# Side-chain changes in an antibody Fv modelled against a DUF5615 protein

The target was a bacterial DUF5615 domain-containing protein, possibly a single domain of it. The site combined helical surface with neighbouring loops and strands, and mixed exposed aromatic side chains with charged and polar ones. All structures and binding outcomes below came from computation, and none was measured.

Target sequence: MSAARLYVDEDVHSAVAAQLRRRGYDVTSAGESGNLGASDGAQLEFAAFQGRAILTFNVGDFCRLHTEYIRTGREHCGVIVSDQVPIGEVVKRCVRLLSTLTADELRGDTQFLGSWR

Starting design: VH: DVQLQESGPSLVKPSQTLSLTCSVTGDSIFTGLWSWIRKFPGNRLEYMGYVYDGDYANYNPSLKSRISITRDTSKNQYYLDLNSVTTEDTATYYCANLAQDYWGQGTLVTVSA VL: DIVLTQSPATLSVTPGNSVSLSCRASQSVSSVIHWYQQKSHESPRLLIKATNILQSGIPSRFSGSGSGTDFTLSINSVETEDFGMYFCQQAGTWPLTFGGGTKLEIK

In silico complex, binder last:
């Protein structure tokens, strides 16, 4: 019964985190964690260390990082990638994803927000 | 199995630079948050900082002007340099990757005249 | 920096009894509190990640709970192998900080 917790990458508008929190989800951001300016790999590892899935617009880099985690036997708590769409659409799709998948189901997996229209 | 091993001097004089090496086997340091953590007498732990890809590093502000953490991926080693040490830097020093729960065995460094 | 205050500093317990160890944060840490065990002459070992996620290989008698600024590590039916130091650590905000520890010892 554990809902996934979310870490919003710095390339995602800060309003996404705020709007998801208003809806009762446990969400933090790179800025709130003091991690602005860190590389994508550092962001993923911080998110994993916090027990959080990461939400990002950088599809290519995070898919590559996911593959590296699998190859090296490392684990993350989920990677959620999206094309840049309006903030309201990002929030809506995240709500659908987070209300459907548990933290355990998301662990070690990659999800495309486009699949959650 | 992943193993981390600290090496370096056990005694350093005040005002000198403390230099330690972490040798990593069983995993590559090419990616990851490769850290130094120290434990003072009295069991207080301090997270000193880490180095990541492209030589990006982040340091505890309490140490910012004195600390450098670097790596050599060809040797699969990373390093701590702590400048201008005092007796208050006496501690057991650990290399670690906290995200993976990797820890070295720790090495006691005493700063004494 | 976020200060983590652990209490009690020392906790004496008879094996078989249950205990709770407290960690209080100086400000909210978004439930990103980790718990470590360190036995004499050993390196720390992660027990609980992110308040309540039991790590692989850690006995189920260990559990974590809490929110906001107040967090607890619980050990049901303490065994002799459980004696040692316990540290909480926050990972929500840079720099990462540790609590001062609780020593669990035999009564």
């Amino acid at each position: 019964m554990s809902a996934a917790r979310l870490y919003v990458d710095e390339d995602v508008h800060s309003a996404v985190a705020a709007q998801l929190r208003r809806r009762g989800y446990d969400v933090t951001s790179a800025g709130e964690s003091g991690n602005l300016g860190a590389s994508d790999g550092a962001q993923l590892e911080f998110a994993a260390f916090q027990g959080r899935a990461i939400l990002t617009f950088n599809v290519g880099d995070f898919c590559r990082l996911h593959t590296e985690y699998i190859r090296t036997g490392r684990e993350h708590c989920g990677v959620i990638v999206s094309d840049q769409v309006p903030i309201g659409e990002v929030v809506k799709r995240c709500v659908r994803l987070l209300s459907t998948l548990t933290a355990d189901e998301l662990r070690g997996d990659t999800q495309f927000l486009g699949s959650w229209r | 199995d992943v193993q981390l091993q600290e090496s370096g001097p056990s005694l350093v004089k005040p005002s000198q630079t403390l230099s330690l090496t972490c040798s990593v086997t069983g995993d590559s340091i090419f990616t990851g948050l490769w850290s130094w953590i120290r434990k003072f007498p009295g069991n207080r732990l301090e997270y000193m900082g880490y180095v990541y890809d492209g030589d990006y590093a982040n340091y505890n502000p309490s140490l910012k002007s004195r600390i450098s953490i670097t790596r050599d991926t060809s040797k699969n080693q990373y390093y701590l340099d702590l400048n201008s040490v005092t007796t208050e830097d006496t501690a057991t020093y650990y290399c670690a990757n906290l995200a993976q729960d990797y820890w070295g065995q720790g090495t006691l460094v005493t700063v004494s005249a | 920096d976020i200060v983590l205050t652990q209490s009690p500093a020392t906790l004496s317990v008879t094996p078989g009894n249950s205990v709770s160890l407290s960690c209080r944060a100086s400000q909210s840490v978004s439930s990103v509190i980790h718990w470590y065990q360190q036995k004499s002459h050993e390196s720390p070992r992660l027990l609980i990640k992110a308040t309540n996620i039991l790590q692989s290989g850690i006995p189920s008698r260990f559990s974590g709970s809490g929110s906001g600024t107040d967090f607890t590590l619980s050990i049901n039916s303490v065994e002799t192998e459980d004696f040692g130091m316990y540290f909480c650590q926050q990972a929500g905000t840079w720099p990462l900080t540790f609590g001062g520890g609780t020593k669990l010892e035999i009564k």

Numbering is sequential along each chain. Binder residues are marked VH or VL, and unmarked residues belong to the target. Each step was compared with the parent sequence, the best design up to that point.

Initially, VH CDR-H3 and VL CDR-L3 surrounded F49, while VH L33, VH Y50 and VL W94 packed against F46. VH CDR-H1 met R74 on one flank, and VL reached R5 and R52 on the other.

## VH T31→N + VH A99→H + VL V32→N

The predicted effect of these changes was positive, and they were carried forward. In CDR-H3, VH H99 kept alanine's packing on E45 and F49, reached A48 and hydrogen-bonded to E45. VH N31 preserved threonine's hydrogen bonds to R74 and added packing, while VL N32 still lay against Q50 and gained a hydrogen bond to R52. Polar groups plausibly suited these charged neighbours, although no change was isolated.

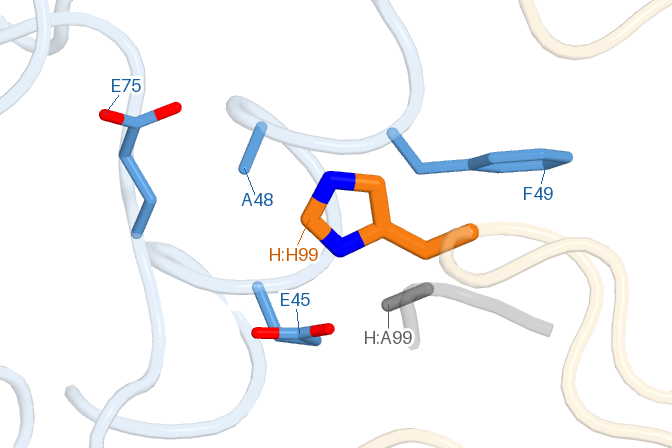
VH A99→H beside target E45, A48 and F49, with the old side chain gray, the new one orange and target residues blue. The close-ups each come from a single predicted structure, whose polar contacts are dashed; some don't hold up in repeat predictions, and the text doesn't count them.

## VL A91→I

Computed binding was essentially unchanged by VL A91→I, and the parent sequence stayed. The larger CDR-L3 side chain extended its packing from F49 to Q50 and kept the backbone hydrogen bond to Q50. VL N32 lost its own packing there, suggesting that contact had merely been redistributed.

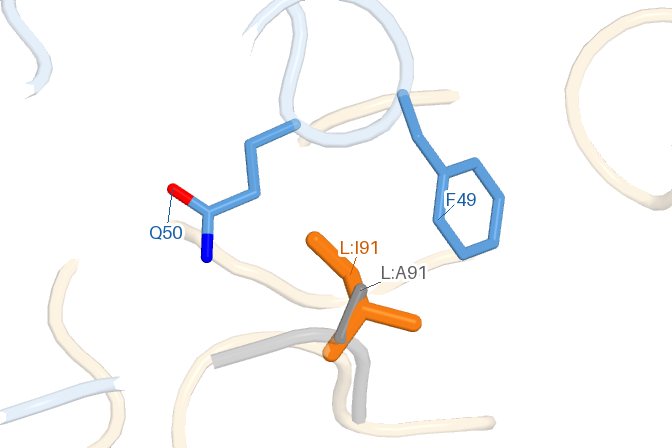
VL A91→I beside target F49 and Q50.

## VH H99→Y + VL N32→Q

This pair gave a large predicted loss. No reliable placement of the Fv emerged, so new contacts could not be assessed. Both replacements were longer than residues that had hydrogen-bonded to E45 and R52, and either might have fitted poorly.

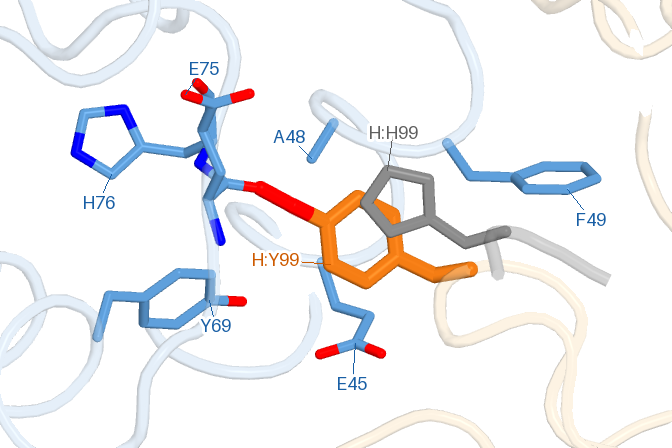
VH H99→Y near target E45, A48 and F49.

## VH N31→H + VL G92→Q

Together, these changes left computed binding about level and were not kept. VH H31 packed on R74 without asparagine's hydrogen bonds. VL Q92 exchanged glycine's backbone hydrogen bond to S33 for one to Q50, and also bonded to R52. Opposing effects may have cancelled.

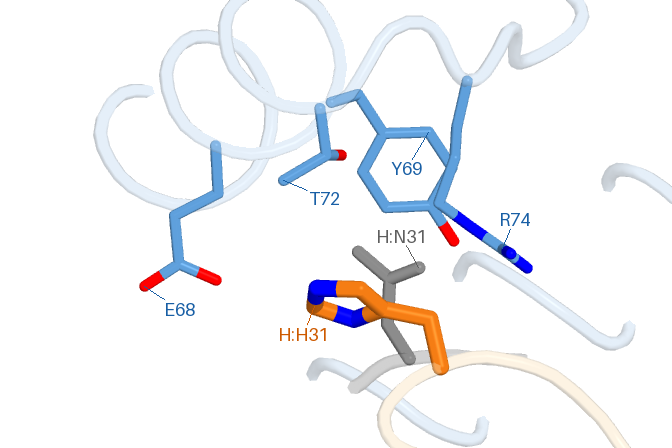
VH N31→H near target E68, T72 and R74.

## VL I53→H

VL I53→H was predicted to impair binding. The CDR-L2 isoleucine had only grazed R5, and histidine made no lasting target contact. Nearby VL A50 and VL N52 lost hydrogen bonds to R5, so the cost may have been indirect.

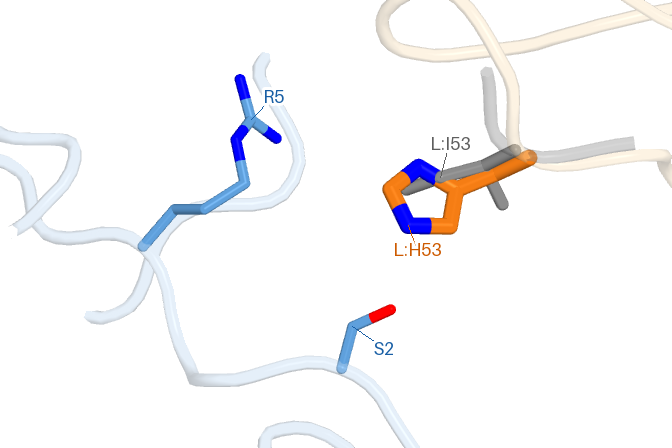
VL I53→H near target S2 and R5.

## VL A50→Y

Computed binding went down sharply with VL A50→Y, and the complex could not be modelled with confidence. Alanine had hydrogen-bonded to R5 through its backbone. That close approach probably left little room for an aromatic ring.

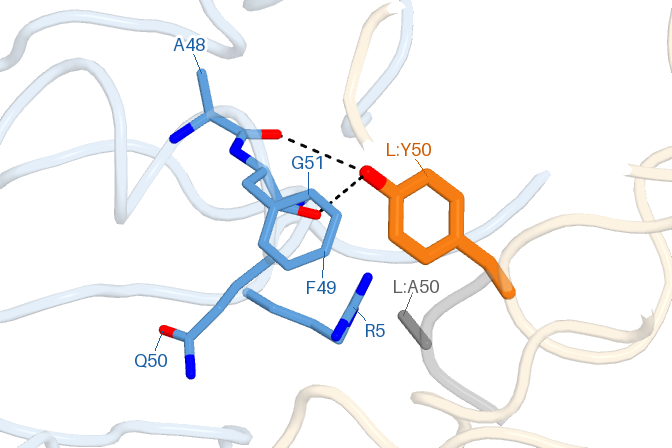
VL A50→Y near target R5, F49 and Q50.

## VH G32→A + VL S31→T + VL L96→V

The predicted effect of this combination was strongly negative, leaving the pose uncertain. VH G32 had lain at the edge of E45, VL S31 had hydrogen-bonded to R5, D26 and R52, and VL L96 had packed on F46. Added methyl groups or shortened hydrophobic reach could each have been responsible.

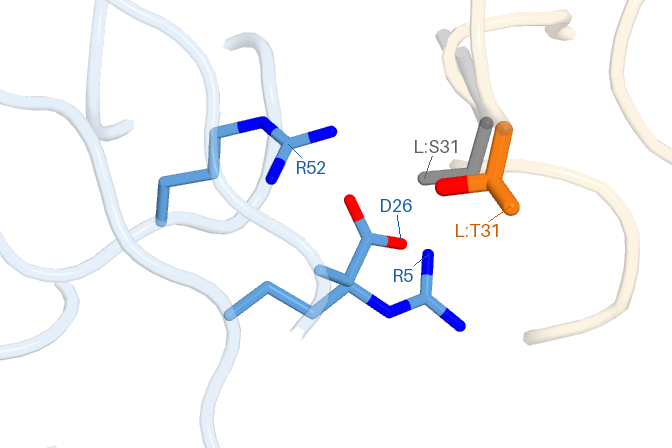
VL S31→T laid onto the parent sequence's pose, near target R5, D26 and R52.

## VL G92→Q

Alone, VL G92→Q produced a predicted gain and entered the parent sequence. Glutamine again replaced the backbone bond to S33 with one to Q50 and hydrogen-bonded to R52, as its long, neutral amide side chain was suited to do. This apparently outweighed the loss of VL S31's bonds to R5, D26 and R52. It also implied that VH N31→H had masked the benefit earlier.

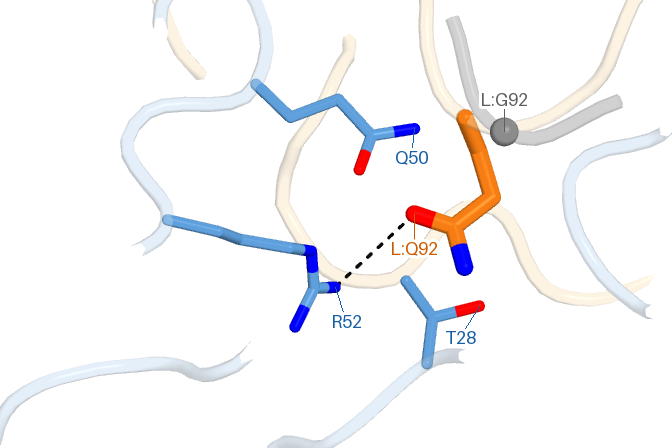
VL G92→Q beside target T28, Q50 and R52.

## VH L33→T + VH L98→I

These changes were predicted to impair binding severely, and no dependable pose was obtained. VH L33 had packed on E45 and F46, and VH L98 on F49. Both replacements branch closer to the backbone, and threonine is also smaller and polar, so the fit against the target's rings may have suffered.

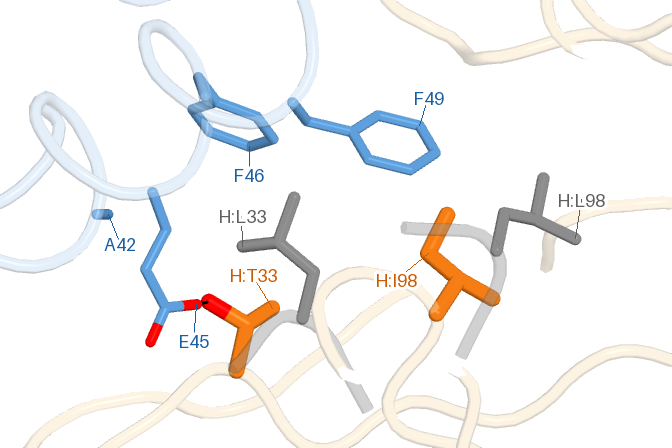
VH L33→T + VH L98→I near target E45, F46 and F49.

## VH D27→W + VH N31→H

A large predicted loss followed this pair of CDR-H1 changes. VH W27 packed on R74 where aspartate had formed a salt bridge. VH H31 still hydrogen-bonded to R74 but only packed on T72 and E68, and distant VL Q92 lost its bonds to Q50 and R52. The added bulk apparently did not compensate for lost polar pairing.

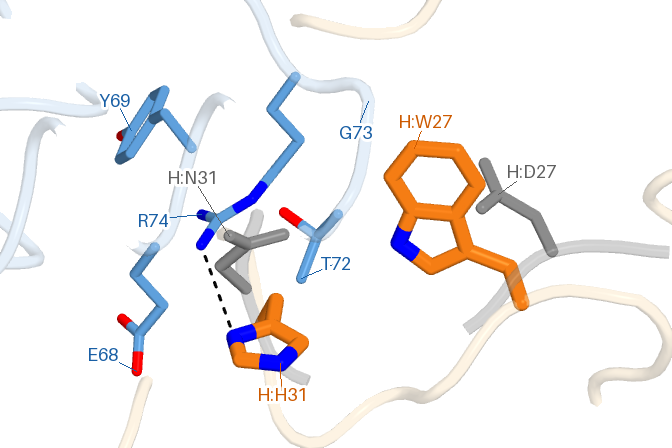
VH D27→W + VH N31→H near target E68, T72 and R74.

## VH L33→I + VH Y56→L + VL S30→D

Computed binding fell steeply with these changes, and the Fv's position was unresolved. VH L33 had packed on E45 and F46, and VH Y56 in CDR-H2 had covered A38, S39 and A42. VL S30 had hydrogen-bonded to D26, which an aspartate might repel, but the individual effects could not be separated.

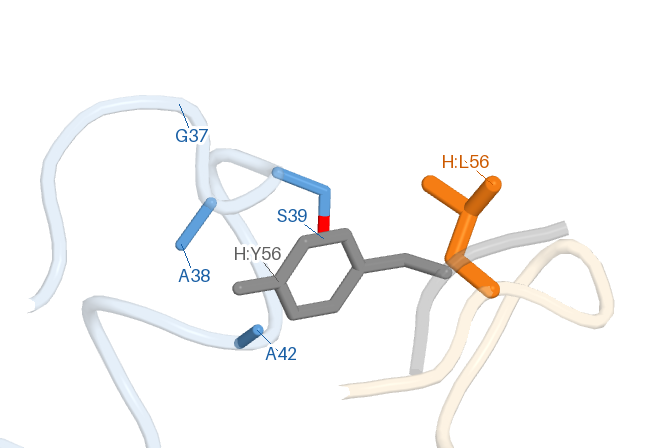
VH Y56→L laid onto the parent sequence's pose, near target A38, S39 and A42.

## VH N31→H + VL S30→T

For this pair, the predicted effect was negative. VH H31 packed on E68 and R74 but gave up the hydrogen bonds to T72 and R74. VL T30 bonded to R52 instead of D26. The result fitted a preference for asparagine at VH 31, though the threonine may have contributed.

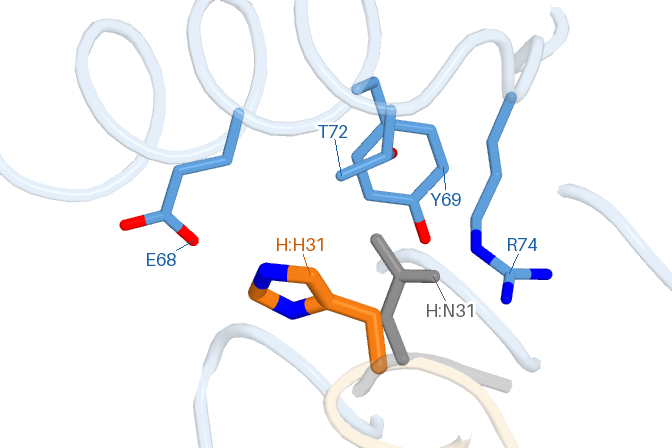
VH N31→H beside target E68, T72 and R74.

## VH Q100→M + VL A91→I + VL W94→L

These changes made little difference to computed binding and were set aside. VL I91 retained contact with F49 and Q50. VL L94 kept the backbone pairing with S33 and extended its packing from G34 to N35 and F46. However, VH M100 lost glutamine's marginal contact with R74, and the VH D27 salt bridge disappeared, possibly offsetting the better packing.

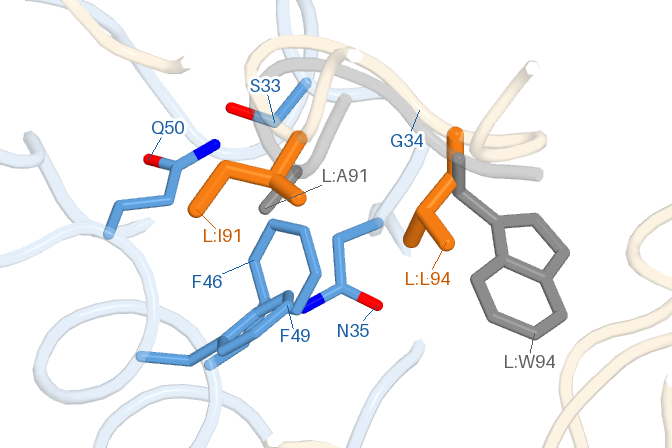
VL A91→I + VL W94→L near target G34, N35, F46, F49 and Q50.

## VH S28→N + VH Y52→R + VL S30→R

This combination was predicted to impair binding greatly and yielded no trustworthy pose. VH Y52 had packed along G41, A42 and E45, a fit that flexible, charged arginine might not reproduce. VH S28 and VL S30 had hydrogen-bonded to R74 and D26, respectively, so the cause remained ambiguous.

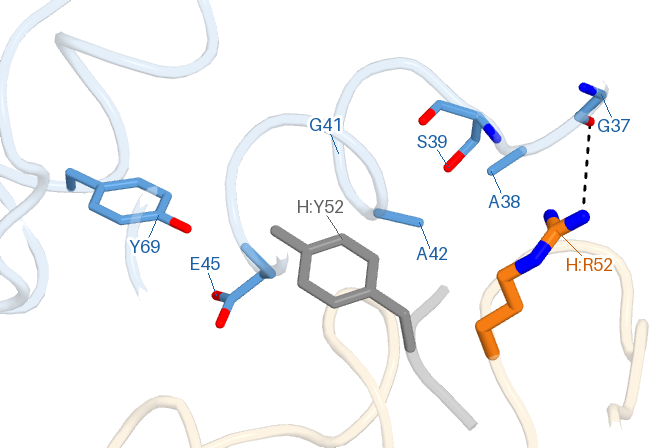
VH Y52→R near target G41, A42 and E45.

## VH D27→E

Computed binding went down with VH D27→E. The salt bridge to R74 survived, but VH N31 lost its side-chain hydrogen bonds to T72 and R74. The extra methylene may have disturbed the surrounding geometry despite conserving the charge.

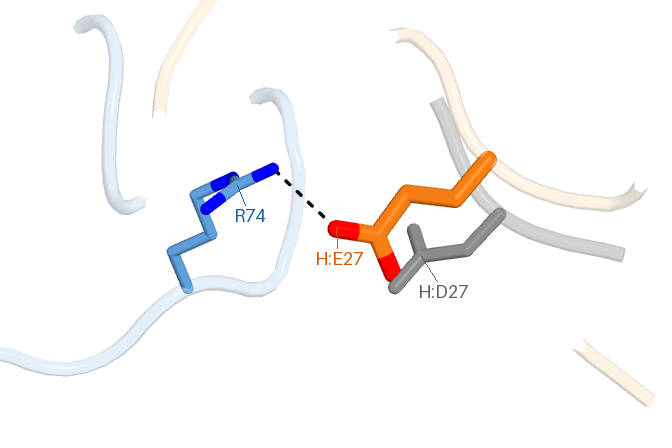
VH D27→E beside target R74.

## VH N31→F + VH L98→W

The predicted loss from these aromatic replacements was large. VH F31 packed on T72 and R74 without asparagine's hydrogen bonds. VH W98 reached beyond F49 to F46 and bonded to the E45 backbone, but VH L33 lost F46 and VH Y52 lost its bond to G41. Tryptophan may have crowded out existing contacts.

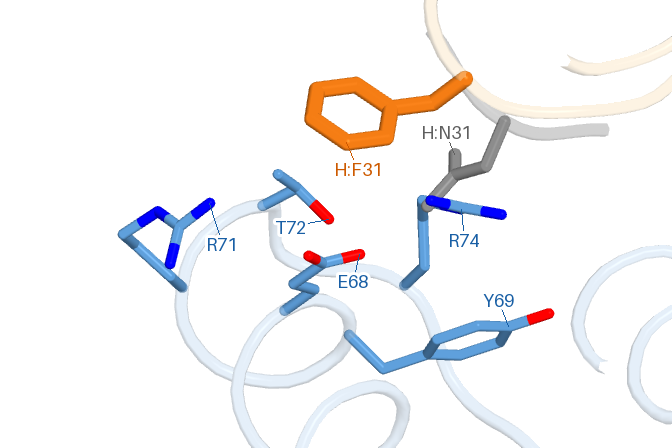
VH N31→F near target E68, T72 and R74.

## VL A91→I + VL W94→L

These CDR-L3 changes were predicted to improve binding and were adopted. VL I91 added packing on Q50 to that on F49. VL L94 kept the S33 backbone pairing and reached N35 and F46 as well as G34, while VH Y50 and VH Y56 gained hydrogen bonds to N35 and the L36 backbone. The smaller leucine may have let this target loop settle closer, although it was never tested alone. Comparison with the earlier step suggested that VH Q100→M had cancelled the gain.

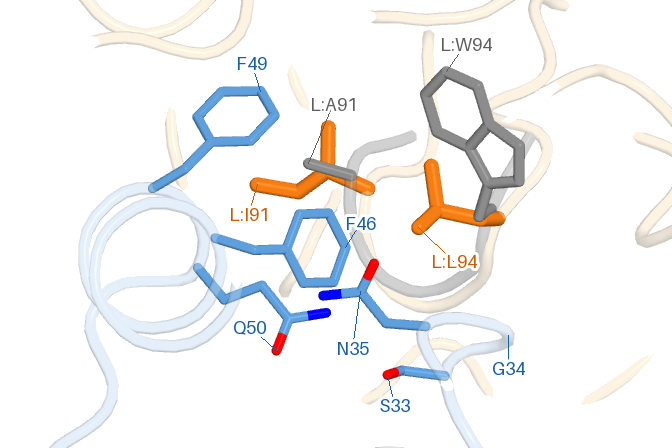
VL A91→I + VL W94→L beside target S33, G34, N35, F46, F49 and Q50.

## Resulting design

The best design carried VH T31→N + VH A99→H + VL V32→N + VL A91→I + VL G92→Q + VL W94→L. Its predicted binding far exceeded that of the starting design, and its interface was modelled with confidence.

Final sequence: VH: DVQLQESGPSLVKPSQTLSLTCSVTGDSIFNGLWSWIRKFPGNRLEYMGYVYDGDYANYNPSLKSRISITRDTSKNQYYLDLNSVTTEDTATYYCANLHQDYWGQGTLVTVSA VL: DIVLTQSPATLSVTPGNSVSLSCRASQSVSSNIHWYQQKSHESPRLLIKATNILQSGIPSRFSGSGSGTDFTLSINSVETEDFGMYFCQQIQTLPLTFGGGTKLEIK

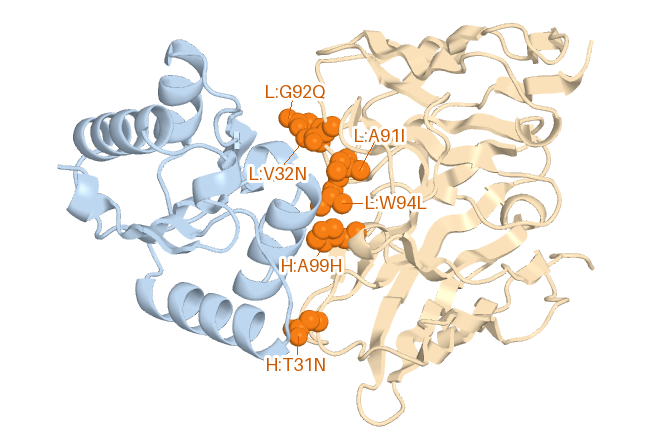
The whole final complex, with the target pale blue, the binder pale orange and side chains that differ from the start as orange spheres.

## What the predictions favor

The predictions favored moderately sized aliphatic side chains against the target's phenylalanines: VH L33 and VL L94 on F46, and VH L98, VL I91 and VL L96 on F49. VH H99 combined packing on F49 with a hydrogen bond to E45, while tyrosines at VH 50, 52 and 56 covered the stretch from N35 to E45.

The charged flanks favored polar partners of suitable length: VH N31 and VH D27 near R74, VL Q92 at Q50 and R52, VL N32 at R5, and VL S30 at D26.

Single changes argued against tyrosine at VL 50, histidine at VL 53 and glutamate at VH 27. Combined changes, less conclusively, argued against rings at VH 31, larger aromatics at VH 98 or 99, β-branched residues at VH 33 and charge at VL 30. Extra contact often failed to raise computed binding when neighbouring hydrogen bonds were lost.